# Point mutations in a minibinder against a DUF5615 family PIN-like protein

The target was a DUF5615 family PIN-like protein from Caldilineaceae.

Target sequence: MGPRFLLDEHVNPAIQRQLQRRSLDLMVRRVGETGAPPKGTPDPELLAWAETERFVLVSEDRSTLPDCLRARLDGGGHSYGILWIRPGTTVGRLIEELFLIWQVCEEDEFRDRGIYIPL

Starting binder sequence: RIISKEDLKKALEEVEKMIKKLEKELKEAGGEEAKKIEEYIKAFKKIRKKLKEMIENYEGIELEEVIEALEEAAGDAKESKQFLKLAWDLKLL

A model of the two together, with the target as the first chain:
Amino acid sequence: MGPRFLLDEHVNPAIQRQLQRRSLDLMVRRVGETGAPPKGTPDPELLAWAETERFVLVSEDRSTLPDCLRARLDGGGHSYGILWIRPGTTVGRLIEELFLIWQVCEEDEFRDRGIYIPL
Amino acid sequence: RIISKEDLKKALEEVEKMIKKLEKELKEAGGEEAKKIEEYIKAFKKIRKKLKEMIENYEGIELEEVIEALEEAAGDAKESKQFLKLAWDLKLL
Repeated sequence: MGPRFLLDEHVNPAIQRQLQRRSLDLMVRRVGETGAPPKGTPDPELLAWAETERFVLVSEDRSTLPDCLRARLDGGGHSYGILWIRPGTTVGRLIEELFLIWQVCEEDEFRDRGIYIPL
Repeated sequence: RIISKEDLKKALEEVEKMIKKLEKELKEAGGEEAKKIEEYIKAFKKIRKKLKEMIENYEGIELEEVIEALEEAAGDAKESKQFLKLAWDLKLL
């Protein structure tokens, strides 16, 4: 099973739609949509929700998430990981990268770590 | 970016595992599926040979040169899930 993506509220909504059009089997949700955490959910709660629901978090915001992930791991918790979007990444490039990750990585590929994308 | 000899050895280990997995799957496959698996095994054996040559003759090599050489060895298999994963792992190293 490929990774399940939870997109940060600041990520362009077109990315979700385009990923879904490429494959019906690709799970992607956005913060703020029905069935996902509401906008403004604090980072610790967001990470906890993502672990429970088995989502890799895809984010442009690197302000507090790194510290929250570290605190979670120090406290014995876990994460399916965080994919940090490099500044300047185009919508098209991000769609291509996330689709590739879904195709070739296992659900737990990014366990307990963050990786900058695109590679 | 220069790929280390040790990272090439890690890639070689990954390729060996992929070949073993494909050989196992071949035992249970038939028809067109079996033919495709056989083609992938051939391709990954060529990839294995190429990696062994790079390791044996190691003088430093760019990541892009490694990927290009492996794509050539893979032929049509360069579009396979197995090859795409190998390339992804090399970029992470």

All structures and effects described here were predicted by computation, and none was measured in the laboratory.

1. The first variant combined K85R and W88H in binder helix 4. K85 had rested against target V104 and formed a salt bridge with E109, while W88 had covered target I101, V104, C105, F110 and L119. Predicted binding was weaker, and the starting design remained the parent sequence. The variant could not be placed reliably on the target. A smaller, more polar histidine may have suited this hydrophobic patch poorly, although the pair alone could not establish that.

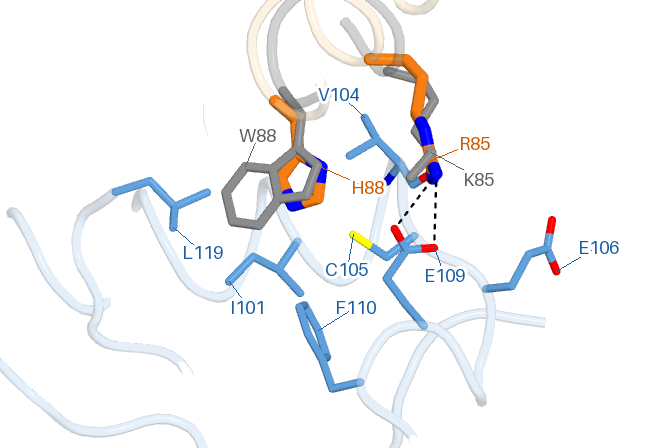
W88H and K85R near target V104, E109, F110 and L119, with old side chains in gray, new ones in orange and target residues in blue. Only one of the repeated predictions is pictured each time, with dashes for its possible hydrogen bonds; the discussion ignores those that don't recur across predictions.

2. K85R was next made alone, replacing the lysine that met target V104 and E109. This variant outperformed the parent sequence in silico and took its place. Arginine kept both contacts and added a hydrogen bond to the V104 backbone, and binder D89 no longer lay close to the like-charged E109. The broad guanidinium group probably helped by engaging backbone and carboxylate together. By comparison, W88H appeared responsible for the earlier loss.

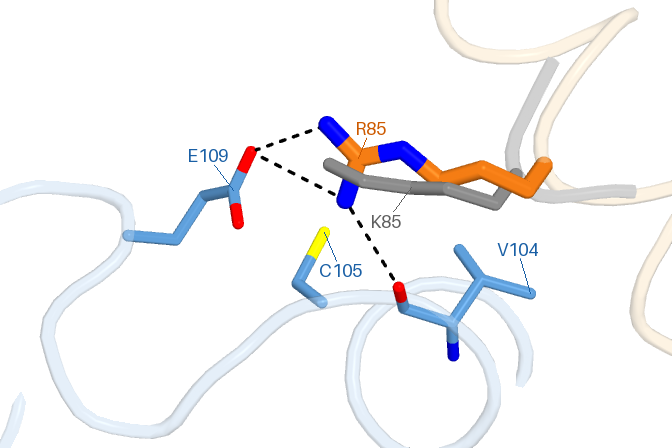
K85R beside target V104, C105 and E109.

3. W88V and K91R were introduced together in helix 4. The tryptophan had spanned target I101, V104, C105, F110, I115 and L119, and the lysine had leaned on L119. The pair was predicted to improve binding and was carried forward. V88 touched only target V104 and L119, while R91 kept its L119 contact and gained a hydrogen bond to that residue's backbone. Either an easier fit for valine or the added bond might have outweighed the lost coverage.

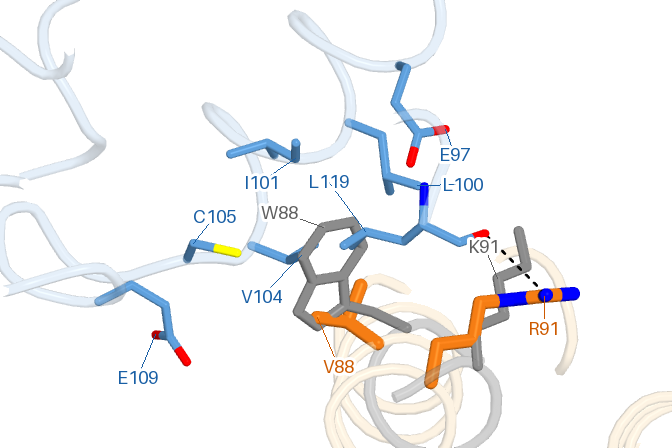
W88V and K91R with target residues including I101, V104, C105 and L119.

4. Y40D in helix 2 and L93Q at the binder's C-terminus altered residues that had no persistent contact with the target. Predicted binding was essentially unchanged, so the parent sequence was kept. Neither new side chain engaged the target. Elsewhere, binder K81 settled against target V104 and hydrogen-bonded to the Q103 backbone, with no evident net benefit.

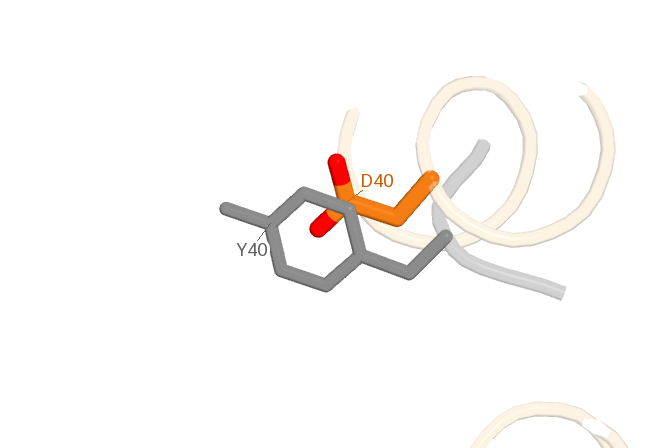
Y40D, with no target residue near enough to be shown.

5. L84K and V88I changed helix 4 where L84 had touched target L100 and V88 had touched target V104 and L119. The variant underperformed in silico and was set aside. K84 still reached L100, and I88 extended its contacts to target L100 and C105. Placing a charge against a hydrophobic surface may have been costly, though crowding by isoleucine could not be excluded.

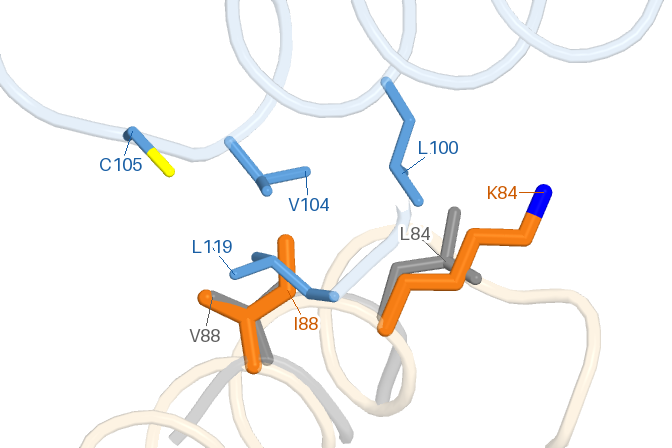
L84K and V88I facing target L100, V104, C105 and L119.

6. K81R replaced a helix 4 lysine that had only grazed target Q103 and V104. The mutation was predicted to impair binding, and the parent sequence stood. R81 nevertheless formed a hydrogen bond to the Q103 backbone and lay against V104, so the contacts did not explain the loss.

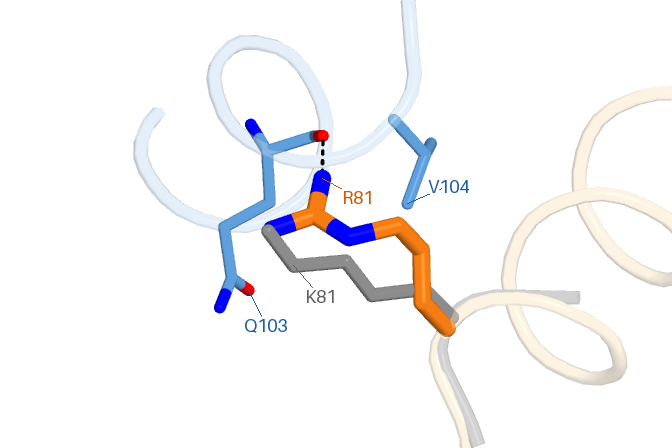
K81R next to target Q103 and V104.

7. L84F was paired with R85V. Binder L84 had contacted target L100, and R85 had held target V104 and E109 through packing, a backbone hydrogen bond and a salt bridge. Predicted binding was far weaker, and neither mutation was retained. No dependable arrangement of the complex emerged. Valine could supply neither of arginine's polar interactions, a likely cause, but the bulkier phenylalanine may also have contributed.

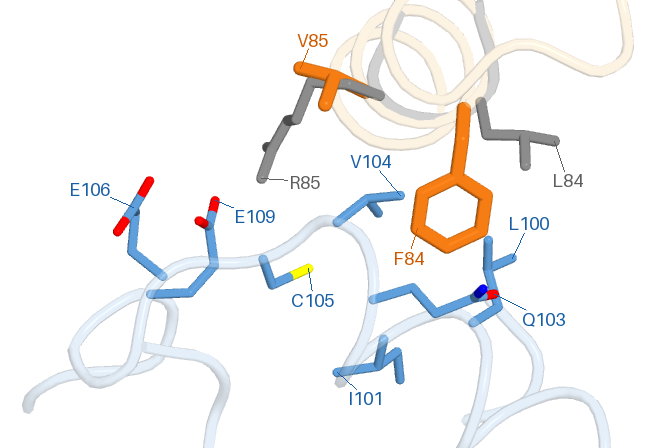
L84F and R85V overlaid on the parent's pose, near target L100, V104 and E109.

8. L84V and R91I replaced the leucine beside target L100 and the arginine bonded to the backbone of target L119. This variant underperformed the parent sequence by a wide margin in silico and was dropped. Its position on the target was uncertain. Valine may have been too short to reach L100, and the isoleucine side chain could not donate a hydrogen bond. Both are also β-branched, which tends to make a helix less stable.

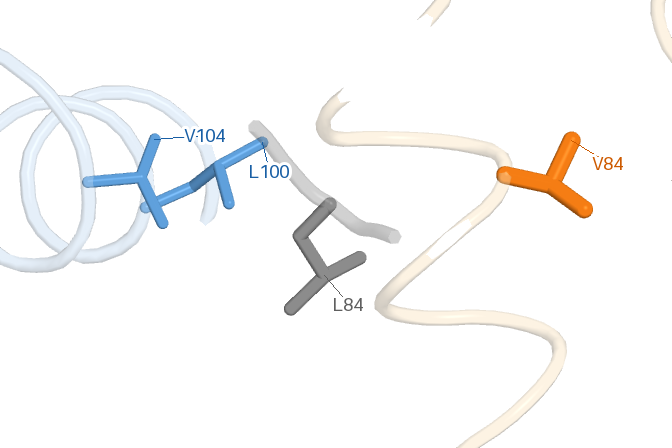
L84V superimposed on the parent's pose, with target L100 and V104.

9. R85V and R91F exchanged the arginines that had hydrogen-bonded to the target backbone at V104 and L119, respectively, with R85 also pairing with E109. Together they were predicted to impair binding severely and were discarded. The binder had no well-defined placement. A second large loss involving R85V suggested that the polar contacts of position 85 mattered, although that mutation was not tested alone.

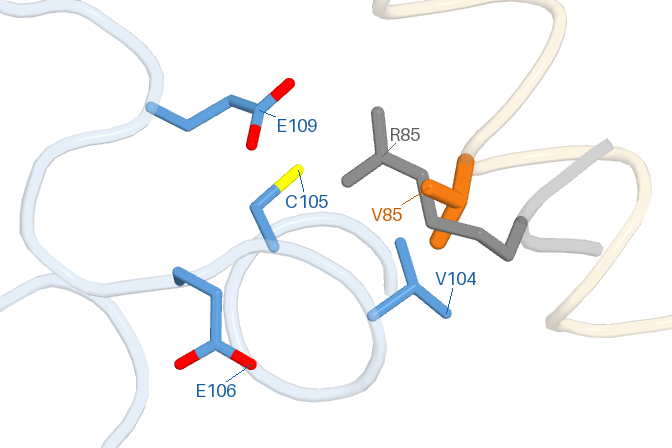
R85V alongside target V104, C105, E106 and E109.

10. E25K in helix 1 and F44M in helix 2 affected binder positions without lasting target contacts. Predicted binding weakened, leaving the parent sequence in place. The new residues also stayed clear of the target, so the interface offered no explanation. An indirect effect on the binder's own fold was possible.

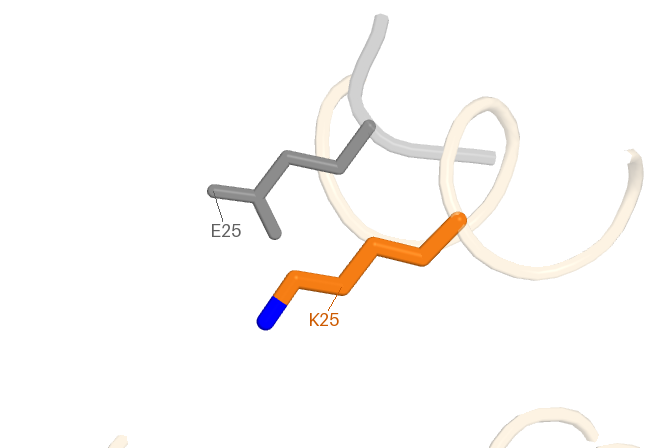
E25K, with no target residue within drawing distance.

11. V88W restored the original tryptophan, accompanied by R91P. V88 had contacted target V104 and L119, and R91 had both touched and hydrogen-bonded to L119. In silico the variant underperformed badly, and it was not kept. Its contacts could not be assigned with confidence. Since tryptophan had been accommodated earlier, proline was the likelier cause, as it lacks the backbone amide hydrogen and could have distorted the end of helix 4.

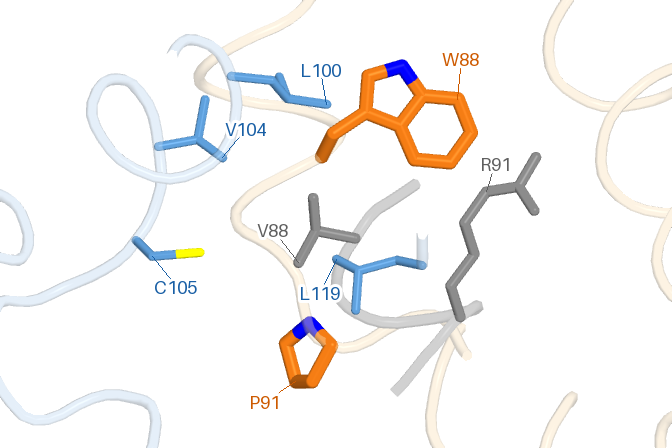
V88W and R91P laid over the parent's pose, near target L100, V104, C105 and L119.

12. K81L and L92H lay at opposite ends of the contact stretch of helix 4, where K81 had brushed target Q103 and V104 and L92 had rested on target F110. Much weaker binding was predicted, and the parent sequence was retained. No reliable bound structure was obtained. Histidine may have been a poor substitute for leucine against the nonpolar F110 ring, but its effect was not separated from that of K81L.

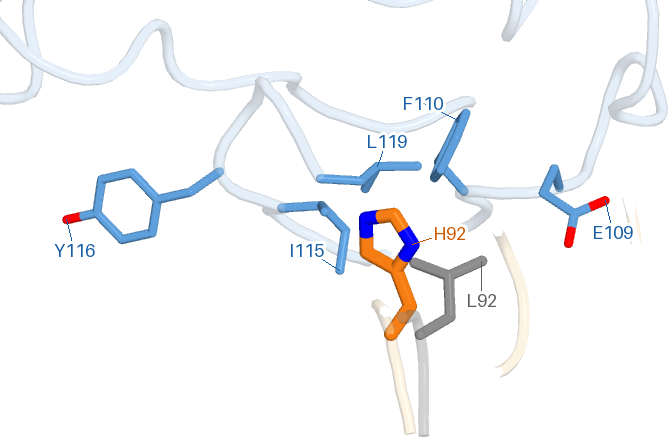
L92H overlaid on the parent's pose, among target F110, I115, Y116 and L119.

13. D89V was combined with the reversion R91K in helix 4. D89 had made no consistent target contact, whereas R91 had lain against target L119 and bonded to its backbone. Predicted binding was stronger, and this variant became the parent sequence. K91 kept the packing but lost the hydrogen bond, which was evidently dispensable here, and V89 did not engage the target. Removing a negative charge from the vicinity of target E109 may have helped, although the direct contacts did not account for the gain.

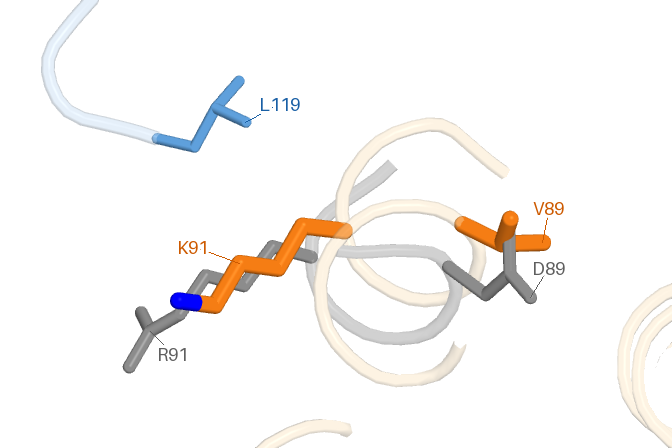
D89V and R91K, shown with target L119.

14. L92A shortened a helix 4 leucine that now nestled against target F110 and I115 and made a backbone hydrogen bond to target R113. This single mutation was predicted to impair binding greatly and was rejected. A92 preserved the hydrogen bond but lost both side-chain contacts. The value of this position therefore seemed to lie in a hydrophobic side chain large enough to reach F110 and I115.

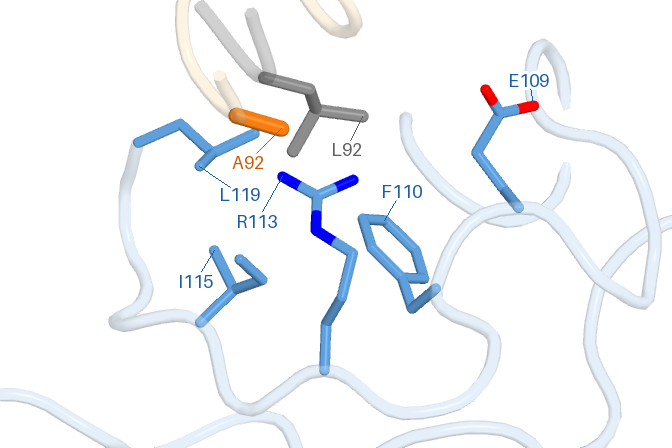
L92A near target F110, R113 and I115.

15. K81L and R85G replaced the lysine that skimmed target Q103 and V104 and the arginine that engaged target V104 and E109. The variant heavily underperformed the parent sequence in silico and went no further. How it would sit on the target was unresolved. Glycine removed the entire side chain at position 85 and probably loosened the helix, consistent with the losses in both R85V variants, though K81L may have shared the blame.

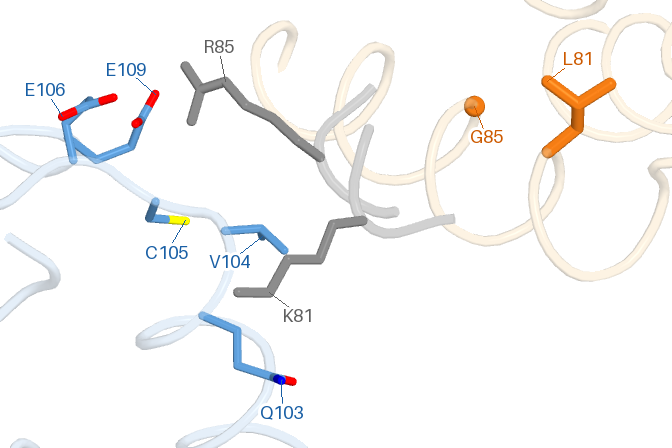
K81L and R85G superimposed on the parent's pose, beside target Q103, V104 and E109.

16. K5R in helix 1 was introduced with K81R and A87V in helix 4. Of the original residues, only K81 had touched the target, lightly, at Q103 and V104. The combination was predicted to improve binding, and all three mutations were adopted. R81 hydrogen-bonded to the Q103 backbone and pressed against V104, while R5 and V87 made no sustained contact. The same R81 contacts had accompanied a loss in variant 6, so the gain presumably depended on the companion mutations or the altered parent sequence.

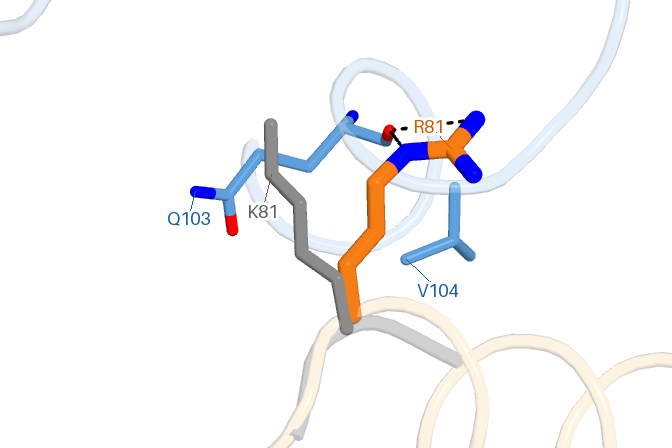
K81R with target Q103 and V104.

17. R81E, V88Q and K91R were made together along helix 4. R81 had engaged target Q103 and V104, V88 had sat among target L100, V104 and L119, and K91 had touched L119. Predicted binding was much weaker, so the parent sequence was unchanged. The variant found no convincing placement. As R91 had been tolerated before, suspicion fell on the polar glutamine in a hydrophobic patch and on the charge reversal near a site bearing target E106 and E109.

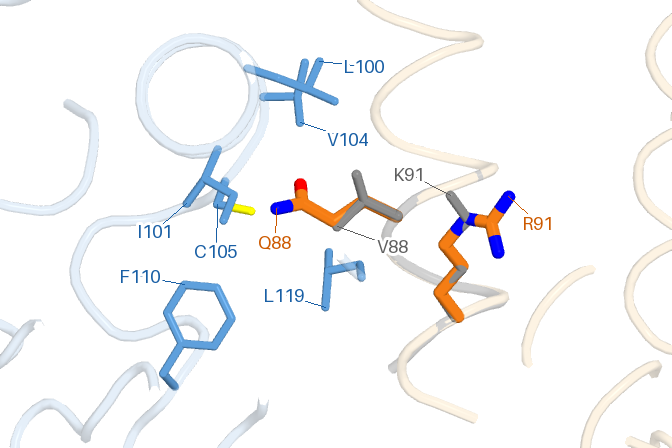
V88Q and K91R laid over the parent's pose, near target L100, V104, F110 and L119.

18. K24E and E25K swapped neighbouring charges in binder helix 1, where neither residue had been in regular contact with the target. The variant performed about as well as the parent sequence in silico and was not adopted. Both new residues remained outside the interface, and the unchanged net charge may also have limited any effect.

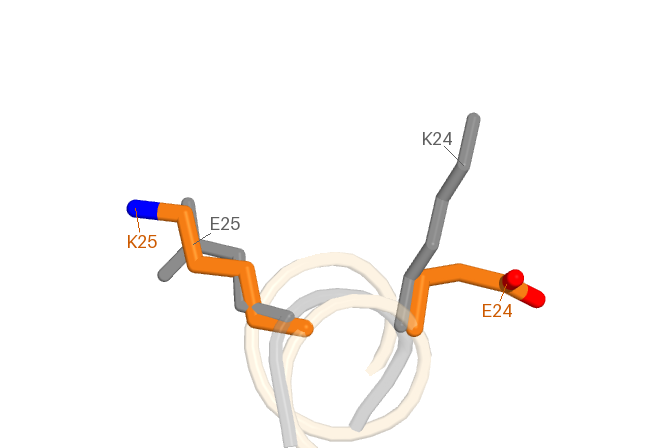
K24E and E25K, with no target residue close enough to appear.

The best design overall was variant 16, which carried K5R, K81R, K85R, A87V, W88V and D89V relative to the start. Its predicted binding was far stronger than that of the starting design, and its interface was modelled with confidence.

Final binder sequence: RIISREDLKKALEEVEKMIKKLEKELKEAGGEEAKKIEEYIKAFKKIRKKLKEMIENYEGIELEEVIEALEEAAGDAKESRQFLRLVVVLKLL

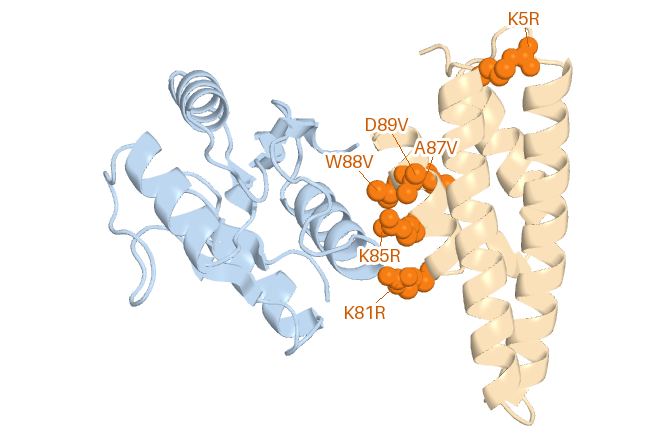
The whole final complex, with the target in pale blue, the binder in pale orange and side chains that differ from the start as orange spheres.

Taken together, the predictions favored a single helix presenting aliphatic side chains to the target's hydrophobic surface, with basic residues alongside. The clearest evidence concerned binder positions 85 and 92. Arginine at 85, which joined the target's V104 backbone and E109, was preferred to lysine. Leucine at 92, against target F110 and I115, was strongly preferred to alanine.

Other preferences rested mainly on combined mutations. They were leucine at binder position 84 against target L100, a compact valine at 88 among target L100, V104 and L119, and lysine or arginine at 91 beside L119. Arginine at binder position 81 reached the target's Q103 backbone but was favored only in one sequence context, and an uncharged residue at binder position 89 may have been useful.

The predictions argued against shortening binder L92 and, less directly, against removing R85, placing polar or charged residues at 84 or 88, making 81 acidic, or introducing proline or glycine into the contact helix. Additional contacts alone did not guarantee stronger predicted binding, and mutations away from the interface were not always neutral.